Interviewer: The target is an AraC effector-binding domain-containing protein: MNYEIVTLKEKIVVGIGAKTGNNDPDCSKIIGGLWQKFMGDGILESIKNKVNAYCIGLYSDYDDTSYYVTVGCEVTKNGNPELTEKRIVTGQYAVFSVKGDVVKDVADAWEKIWAMPLDRSFSGDFEEYLSNDNGVADINIYIALK

The starting antibody Fv, numbered sequentially along each chain, is: VH: QVQLQESGPGLVKPSETLSLTCTVSGFSNSFSLWHWVRQAPGKGLEWLGVILVGFFTSYNTPFTSRLTISVDTSKNQFSLKLSSVTAADTAVYYCARQERSGISHWGQGTLVTVSS VL: EIVLTQSPDFQSVTPKEKVTITCRASQSVLDLLHWYQQKPDQSPKLLIKHASTLESGIPSRFSGSGSGTDFTLTINSLEAEDAATYYCQQTFSGLRTFGQGTKLEIK

A model of the two together, with the target as the first chain:
Amino acid sequence: MNYEIVTLKEKIVVGIGAKTGNNDPDCSKIIGGLWQKFMGDGILESIKNKVNAYCIGLYSDYDDTSYYVTVGCEVTKNGNPELTEKRIVTGQYAVFSVKGDVVKDVADAWEKIWAMPLDRSFSGDFEEYLSNDNGVADINIYIALK
Amino acid sequence: QVQLQESGPGLVKPSETLSLTCTVSGFSNSFSLWHWVRQAPGKGLEWLGVILVGFFTSYNTPFTSRLTISVDTSKNQFSLKLSSVTAADTAVYYCARQERSGISHWGQGTLVTVSS
Amino acid sequence: EIVLTQSPDFQSVTPKEKVTITCRASQSVLDLLHWYQQKPDQSPKLLIKHASTLESGIPSRFSGSGSGTDFTLTINSLEAEDAATYYCQQTFSGLRTFGQGTKLEIK
């Protein structure tokens, strides 16, 4: 699986979130519920100061078996104090381009990434959803590096 | 410019399935929500449901057992199926698009009459 | 279900008059309340989004205000072409709901 290395400056992400983990039996329900609430309950449209039209799934605050997942948008400043605020840390990232089905092809990409010998920092990893034109999504997956 | 056009039979018999298609043309933006809304003659707007492909589908409570919204990505179409119809389902049916806030684009509407 | 109640149901109005339509939500919807205009035999048209933001191409005589549960649509100097039915809609909940409508007729 091919990737590019990029350097990012800090980004502010505002949205809704929850703690879960890959061994949590409710993990997919929790993450799916966040996306349903984010897209279906008007959270996306309520966010002020968006940098662009992209949606972000951010995995942060890792510990041994858990992480915090935030579904949101990049903003210039937080105009929604009732919502979750997280930050994408300045640093280097491996960027993987995925085009296809948001369920199957994203899952397949993560499995391949987990098998790669990346020197991951775990400062925060994220999916950036650029488009979803008639079920064919254009997605970047960012993996934080040391 | 995004354009929406409803199509399907204008007459449906009671107890059968109402089936409509919305054809989307023009430019598409990321993460559009696709709605179905109906309006019985002389009545107000009634929201039926919404789909965002790959993320969720949500239906208005009275319709959860009868309503299906689906997408055919190869044809740039999304569809409505409403099973077990009665005369109460006679309405103008609109497909509609929400990009960020509010429903910004509406089809012209198609009248469906439920009658024997 | 979030119920939206509009007032009045119907109003006979004179051109140049200031017209106010209200929408009350059964629970807070923040500012996720939108207004639509529907002229006879036409599709609805988005007027105001997020309670107070005027949609592109809509005349400045239209304005919206409110947050939480109480919202107002104002037409500052009514024109004959504004005779229509007006609907509020909330998108705070995944179960979208519309108000029952307010019909304005020219007297």
């Amino acid at each position: 699986m091919n990737y590019e290395i990029v350097t990012l400056k800090e980004k502010i992400v505002v949205g809704i979130g929850a703690k879960t983990g890959n061994n949590d039996p409710d993990c997919s329900k929790i993450i799916g519920g966040l996306w349903q609430k984010f897209m279906g309950d008007g959270i996306l449209e309520s966010i002020k100061n968006k940098v662009n039209a992209y949606c972000i799934g951010l995995y942060s605050d890792y510990d041994d078996t858990s992480y915090y997942v935030t579904v949101g948008c990049e903003v210039t400043k937080n105009g929604n104090p009732e919502l979750t605020e997280k930050r994408i840390v300045t640093g280097q990232y491996a960027v993987f381009s995925v085009k296809g089905d948001v369920v199957k092809d994203v899952a397949d990409a993560w499995e391949k990434i987990w098998a790669m010998p990346l020197d991951r920092s775990f400062s925060g990893d994220f999916e950036e959803y650029l488009s979803n034109d008639n079920g064919v999504a254009d997605i970047n997956i960012y993996i934080a590096l040391k | 410019q995004v354009q929406l056009q409803e199509s399907g039979p204008g007459l449906v018999k009671p107890s059968e399935t109402l089936s409509l298609t919305c054809t989307v043309s023009g430019f598409s933006n990321s993460f559009s929500l696709w709605h179905w809304v109906r309006q019985a003659p002389g009545k107000g707007l009634e929201w039926l449901g919404v789909i965002l492909v790959g993320f969720f589908t949500s239906y208005n409570t009275p319709f959860t057992s009868r309503l299906t919204i689906s997408v055919d990505t190869s044809k740039n179409q999304f569809s409505l199926k409403l099973s077990s119809v009665t005369a109460a389902d006679t309405a103008v049916y609109y497909c509609a698009r929400q990009e960020r806030s509010g429903i910004s684009h509406w089809g012209q509407g198609t009248l469906v009459t439920v009658s024997s | 279900e979030i119920v939206l109640t509009q007032s009045p149901d119907f109003q006979s109005v004179t051109p140049k008059e200031k017209v106010t339509i209200t929408c009350r939500a059964s629970q807070s919807v923040l500012d996720l309340l939108h207004w639509y205009q529907q002229k006879p035999d036409q599709s609805p048209k988005l007027l105001i989004k997020h309670a107070s933001t005027l949609e592109s191409g809509i005349p400045s005589r239209f304005s919206g205000s409110g947050s939480g549960t109480d919202f107002t649509l104002t037409i500052n100097s009514l024109e004959a072409e504004d005779a229509a039915t007006y609907y509020c809609q909330q998108t705070f909940s995944g179960l979208r709901t519309f108000g029952q409508g307010t019909k304005l007729e020219i007297k």

Designer: All the structures and binding effects I describe are computed predictions, not laboratory measurements.

Interviewer: Should I expect tryptophan in place of heavy-chain Phe56 to boost binding?

Designer: No, expect a decline. In CDR-H2, the phenylalanine rests against the target's Gln36, Met39 and Gly40. The variant has no reliably predicted pose, so I can only infer that the larger ring fits poorly there.

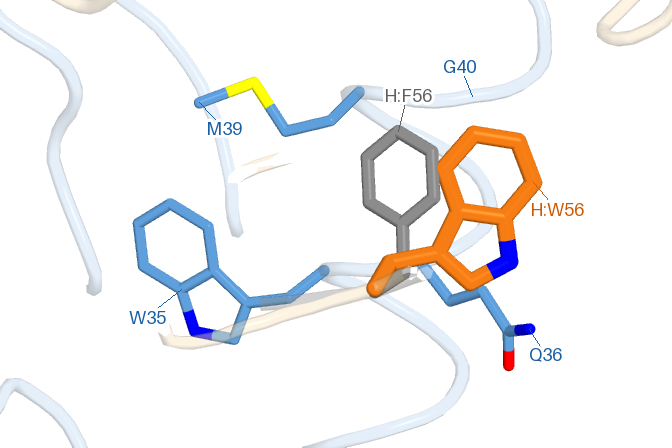
Tryptophan in place of heavy-chain Phe56, with the old side chain gray, the new one orange, and target Trp35, Gln36, Met39 and Gly40 blue. Here and below, any dashes link polar atoms that lie close in one sampled model; the text counts only contacts that most of the models share.

Interviewer: In what direction, if any, would threonine in place of light-chain Leu32 move binding?

Designer: Downward, in the prediction. This CDR-L1 leucine lies against Gly42, Glu45 and Ser46 on a target helix. Shorter, more polar threonine may cover that surface less well, though the variant's placement is uncertain.

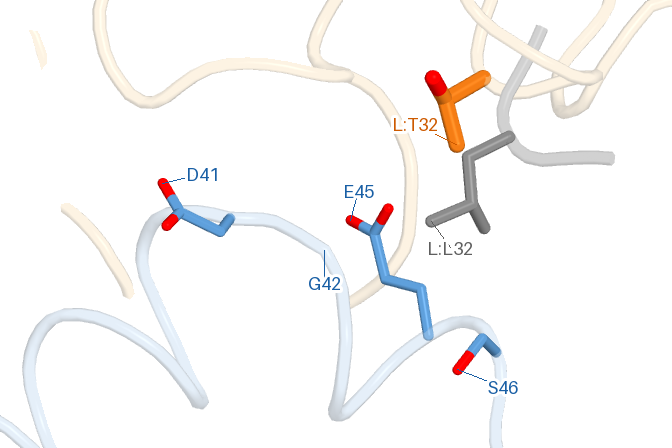
Threonine in place of light-chain Leu32, with target Gly42, Glu45 and Ser46.

Interviewer: How does isoleucine in place of heavy-chain Phe55 compare with the working design?

Designer: Its predicted affinity falls short. Phe55, in CDR-H2, meets a largely aromatic patch of target Trp35, Val102 and Tyr129. No dependable pose emerges with isoleucine, but a branched side chain plausibly substitutes poorly for a flat ring.

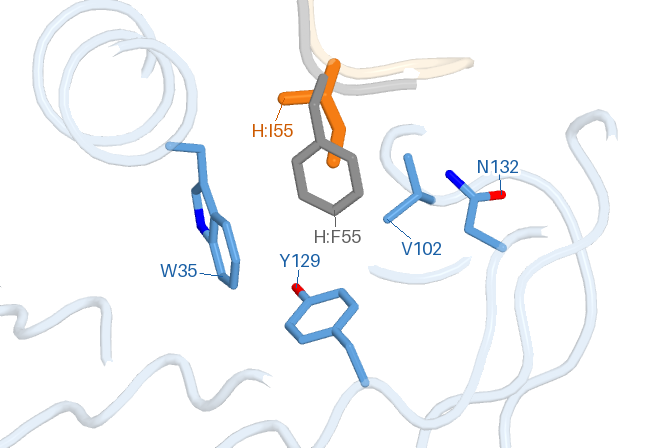
Isoleucine in place of heavy-chain Phe55, with target Trp35, Val102 and Tyr129.

Interviewer: Tell me plainly whether methionine in place of heavy-chain Phe56 helps or harms.

Designer: It harms predicted binding and leaves the pose unsettled. Since flexible methionine and bulky tryptophan both lose, the surface around target Met39 seems to prefer phenylalanine's particular size and shape.

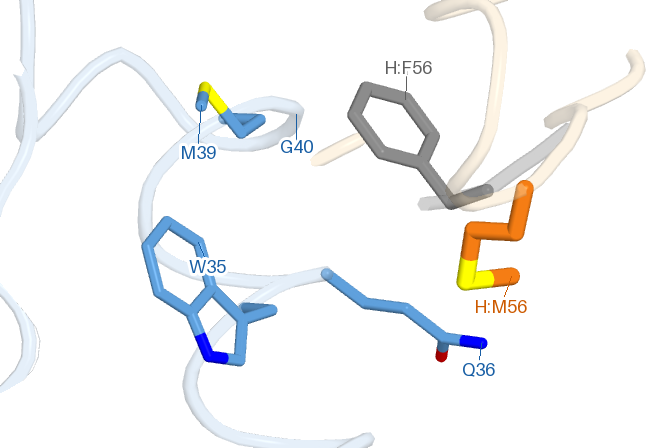
Methionine in place of heavy-chain Phe56, overlaid on the earlier design's pose, with target Gln36, Met39 and Gly40.

Interviewer: Should I expect a boost from tyrosine in place of light-chain Leu32?

Designer: No, a decline is predicted. There is no trustworthy pose to show why. With both a smaller and a larger hydroxyl-bearing residue losing, I suspect this spot suits a medium-sized, nonpolar side chain.

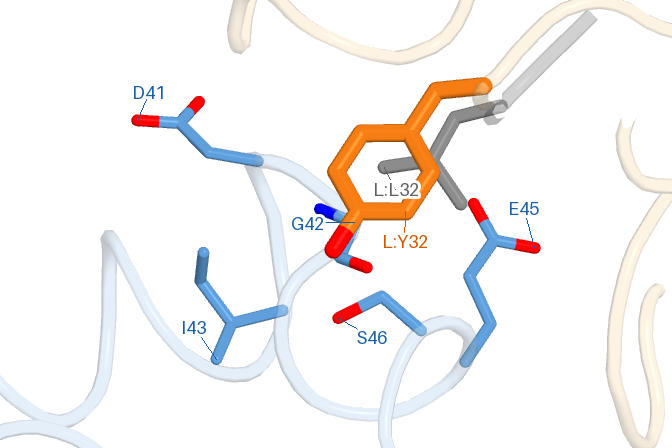
Tyrosine in place of light-chain Leu32, overlaid on the earlier design's pose, with target Gly42, Glu45 and Ser46.

Interviewer: Which way, if any, does tyrosine in place of heavy-chain Phe55 move binding?

Designer: Modelled binding moves downward, and the complex is again uncertain. Keeping the ring is not enough, perhaps because the added hydroxyl is hard to accommodate in that hydrophobic patch. The starting sequence remains the working design.

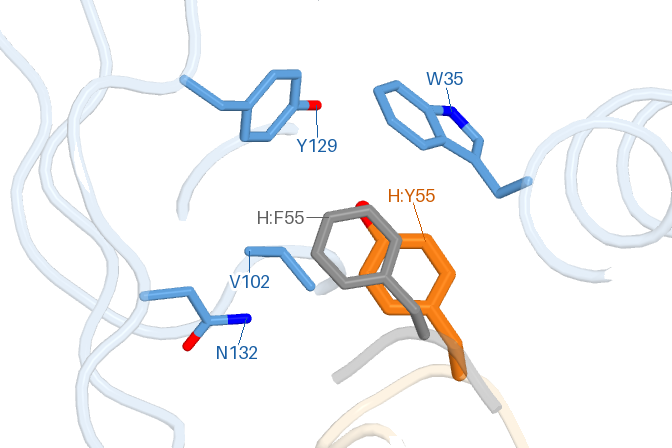
Tyrosine in place of heavy-chain Phe55, with target Trp35, Val102 and Tyr129.

Interviewer: How does leucine in place of heavy-chain Arg100 measure up?

Designer: It is predicted to outperform the working design. The CDR-H3 arginine only grazes target Glu45 and Ala53, whereas leucine settles against target Leu44. Hydrophobic packing probably offers more than a charge without a firm partner. This edit is carried forward.

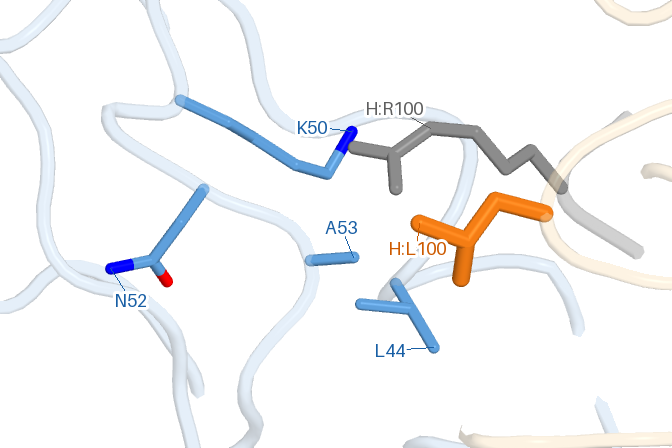
Leucine in place of heavy-chain Arg100, with target Leu44, Lys50 and Ala53.

Interviewer: Does lysine in place of heavy-chain Leu33 help or harm?

Designer: It helps predicted binding greatly. The CDR-H1 leucine hardly reaches target Met39. Lysine hydrogen-bonds to that residue's backbone and forms a salt bridge with target Glu45, so its long, positively charged side chain appears well matched here.

Elsewhere, heavy-chain Phe31 gains packing against target Leu130, as does heavy-chain Phe55 against Met39. Hydrogen bonds disappear between heavy-chain Ser28 and target Asp133, and between light-chain Thr91 and Glu45. The lysine joins the working design.

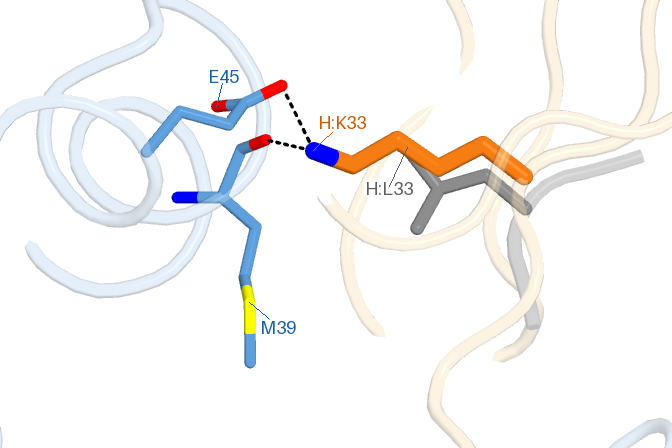
Lysine in place of heavy-chain Leu33, with target Met39 and Glu45.

Interviewer: Should leucine in place of heavy-chain Gly54 boost binding?

Designer: No, expect a steep decline. This CDR-H2 glycine just brushes target Val102. Leucine presses against target Val102 and Gly135, but heavy-chain Phe31 loses its packing with target Leu130, and heavy-chain Phe56 with target Gln36. The loop may need glycine's small size or backbone freedom to seat the surrounding rings, so an added contact can cost more than it brings.

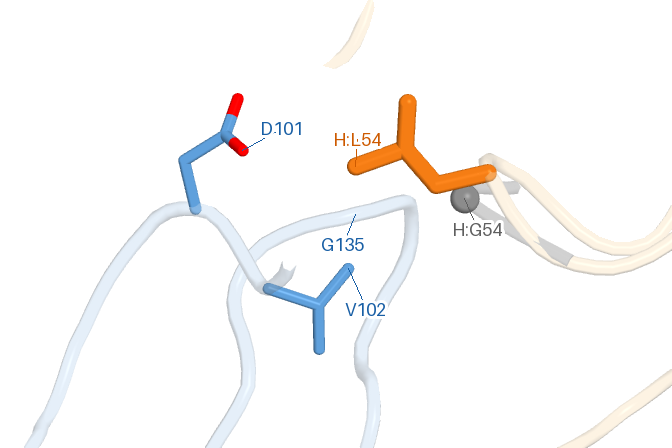
Leucine in place of heavy-chain Gly54, with target Asp101, Val102 and Gly135.

Interviewer: In what direction, if any, would valine in place of heavy-chain Leu100 move binding?

Designer: Predicted binding stays about where it is. Leucine in the working design lies against target Leu44 and Glu45, while the shorter valine only skims Glu45. The contacts don't explain why losing that packing costs so little, though perhaps removing arginine accounts for part of the earlier gain. Leucine stays.

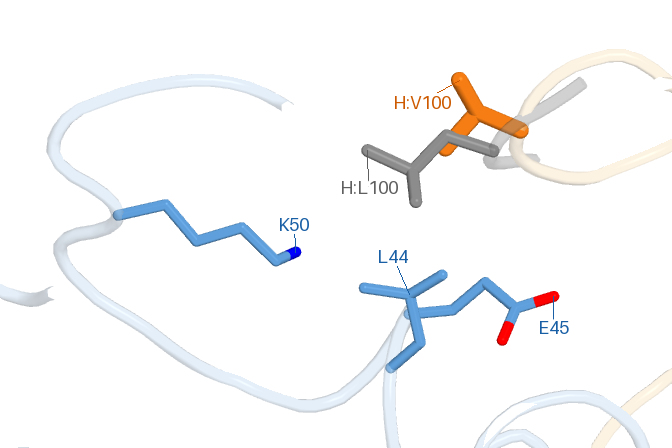
Valine in place of heavy-chain Leu100, with target Leu44, Glu45 and Lys50.

Interviewer: How does serine in place of heavy-chain Asn29 compare with the working design?

Designer: It matches it closely in computed affinity. The CDR-H1 asparagine has only glancing contact with target Leu130 and Ser131, and serine makes none consistently. There seems to be little to lose, and the edit is not kept.

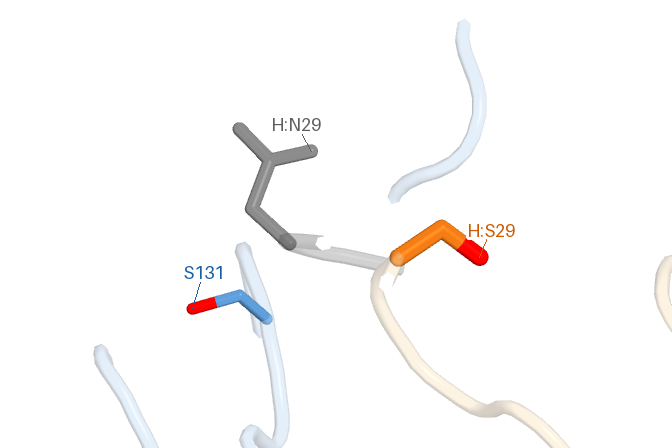
Serine in place of heavy-chain Asn29, with target Ser131.

Interviewer: Plainly, does asparagine in place of light-chain Gly94 help or harm?

Designer: Neither, really, in the prediction. Both residues hydrogen-bond to target Gly40 and Asp41 through the CDR-L3 backbone, and asparagine adds packing against them. Light-chain Thr91 regains its bond to target Glu45, while heavy-chain Lys33 loses its salt bridge there. These shifts may cancel out, and glycine remains.

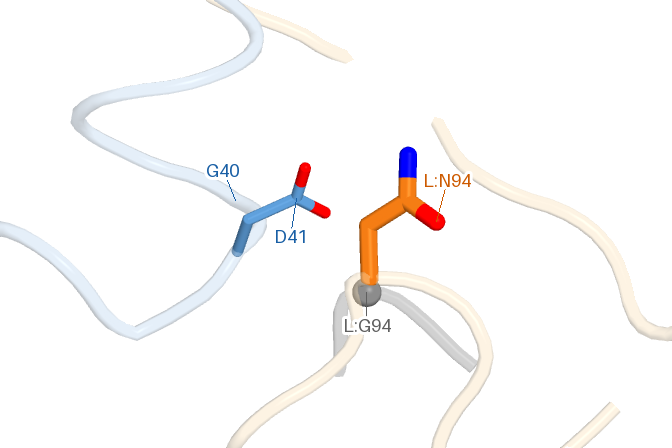
Asparagine in place of light-chain Gly94, with target Gly40 and Asp41.

Interviewer: Should I expect glutamine in place of light-chain Phe92 to boost binding?

Designer: No, expect essentially no change. Either residue at this CDR-L3 position only brushes target Asp41 and Gly42, suggesting that the side chain contributes little. The working design is unchanged.

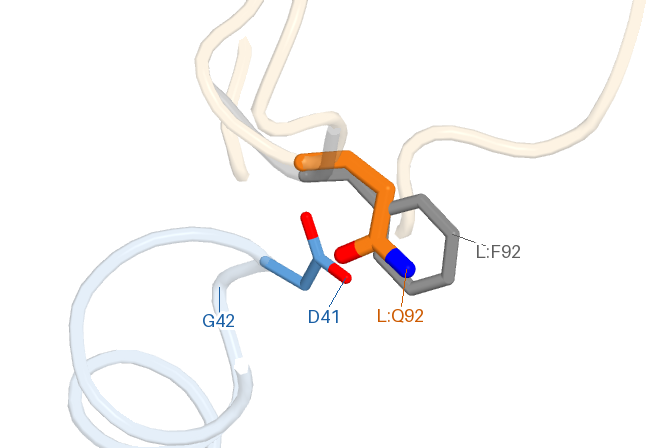
Glutamine in place of light-chain Phe92, with target Asp41 and Gly42.

Interviewer: The next step combines light-chain edits: serine in place of Thr91, tyrosine in place of Phe92, threonine in place of Ser93 and lysine in place of Arg96. Which way, if any, does binding move?

Designer: Upward, by prediction, and all four CDR-L3 edits are kept. Thr91 and Phe92 only graze target Asp41 and Gly42, whereas Ser91 hydrogen-bonds to target Glu45 and Tyr92 bonds backbone to backbone with Gly42. Thr93, like the serine, makes slight contact with target Gly40 and Asp41. Lys96 preserves arginine's bond to the Gly40 backbone.

Heavy-chain Ser101 also gains a hydrogen bond to Glu45, while light-chain Gly94 loses its backbone bond with Gly40. The loop may sit better against this polar stretch, but no single edit can take the credit.

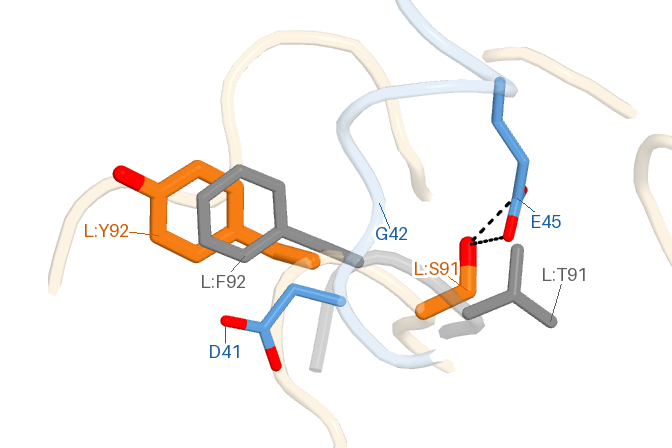
Serine in place of light-chain Thr91 and tyrosine in place of light-chain Phe92, with target Asp41, Gly42 and Glu45.

Interviewer: Which design comes out best overall?

Designer: The one combining heavy-chain Lys33 and Leu100 with light-chain Ser91, Tyr92, Thr93 and Lys96. It is predicted to bind far better than the start, with a confidently modelled interface. Its sequence is: VH: QVQLQESGPGLVKPSETLSLTCTVSGFSNSFSKWHWVRQAPGKGLEWLGVILVGFFTSYNTPFTSRLTISVDTSKNQFSLKLSSVTAADTAVYYCARQELSGISHWGQGTLVTVSS VL: EIVLTQSPDFQSVTPKEKVTITCRASQSVLDLLHWYQQKPDQSPKLLIKHASTLESGIPSRFSGSGSGTDFTLTINSLEAEDAATYYCQQSYTGLKTFGQGTKLEIK

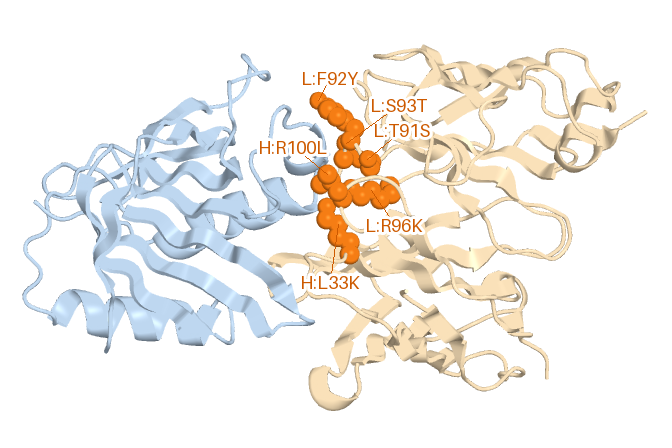
The whole final complex, with the target pale blue, the binder pale orange and side chains that differ from the start as orange spheres.

Interviewer: What does this target want from a binder?

Designer: The predictions favor closely fitted nonpolar side chains: heavy-chain Phe55 against target Trp35, Met39, Val102 and Tyr129, heavy-chain Phe56 against target Gln36, Met39 and Gly40, and light-chain Leu32 against the helical surface around target Gly42. Heavy-chain Phe31 also packs broadly, though no step tests it. At heavy-chain position 100, near target Leu44, leucine is favored over arginine, and valine does about as well as leucine.

They also favor hydrogen-bond donors facing the target's Glu45 and its backbone from Met39 to Gly42. Heavy-chain Lys33 brings the largest predicted gain, and its bond to Met39 persists in the final model, although its salt bridge is not evident there. Heavy-chain Gln98 and Ser101 and light-chain Ser91 bond to Glu45, while light-chain Lys96 reaches target Gly40.

The predictions argue against bulk at heavy-chain Gly54, and against assuming that similar residues can replace heavy-chain Phe55, Phe56 or light-chain Leu32. Single swaps at lightly contacting positions, such as heavy-chain 29 and light-chain 92, appear to offer little unless the new residue finds a partner on the target.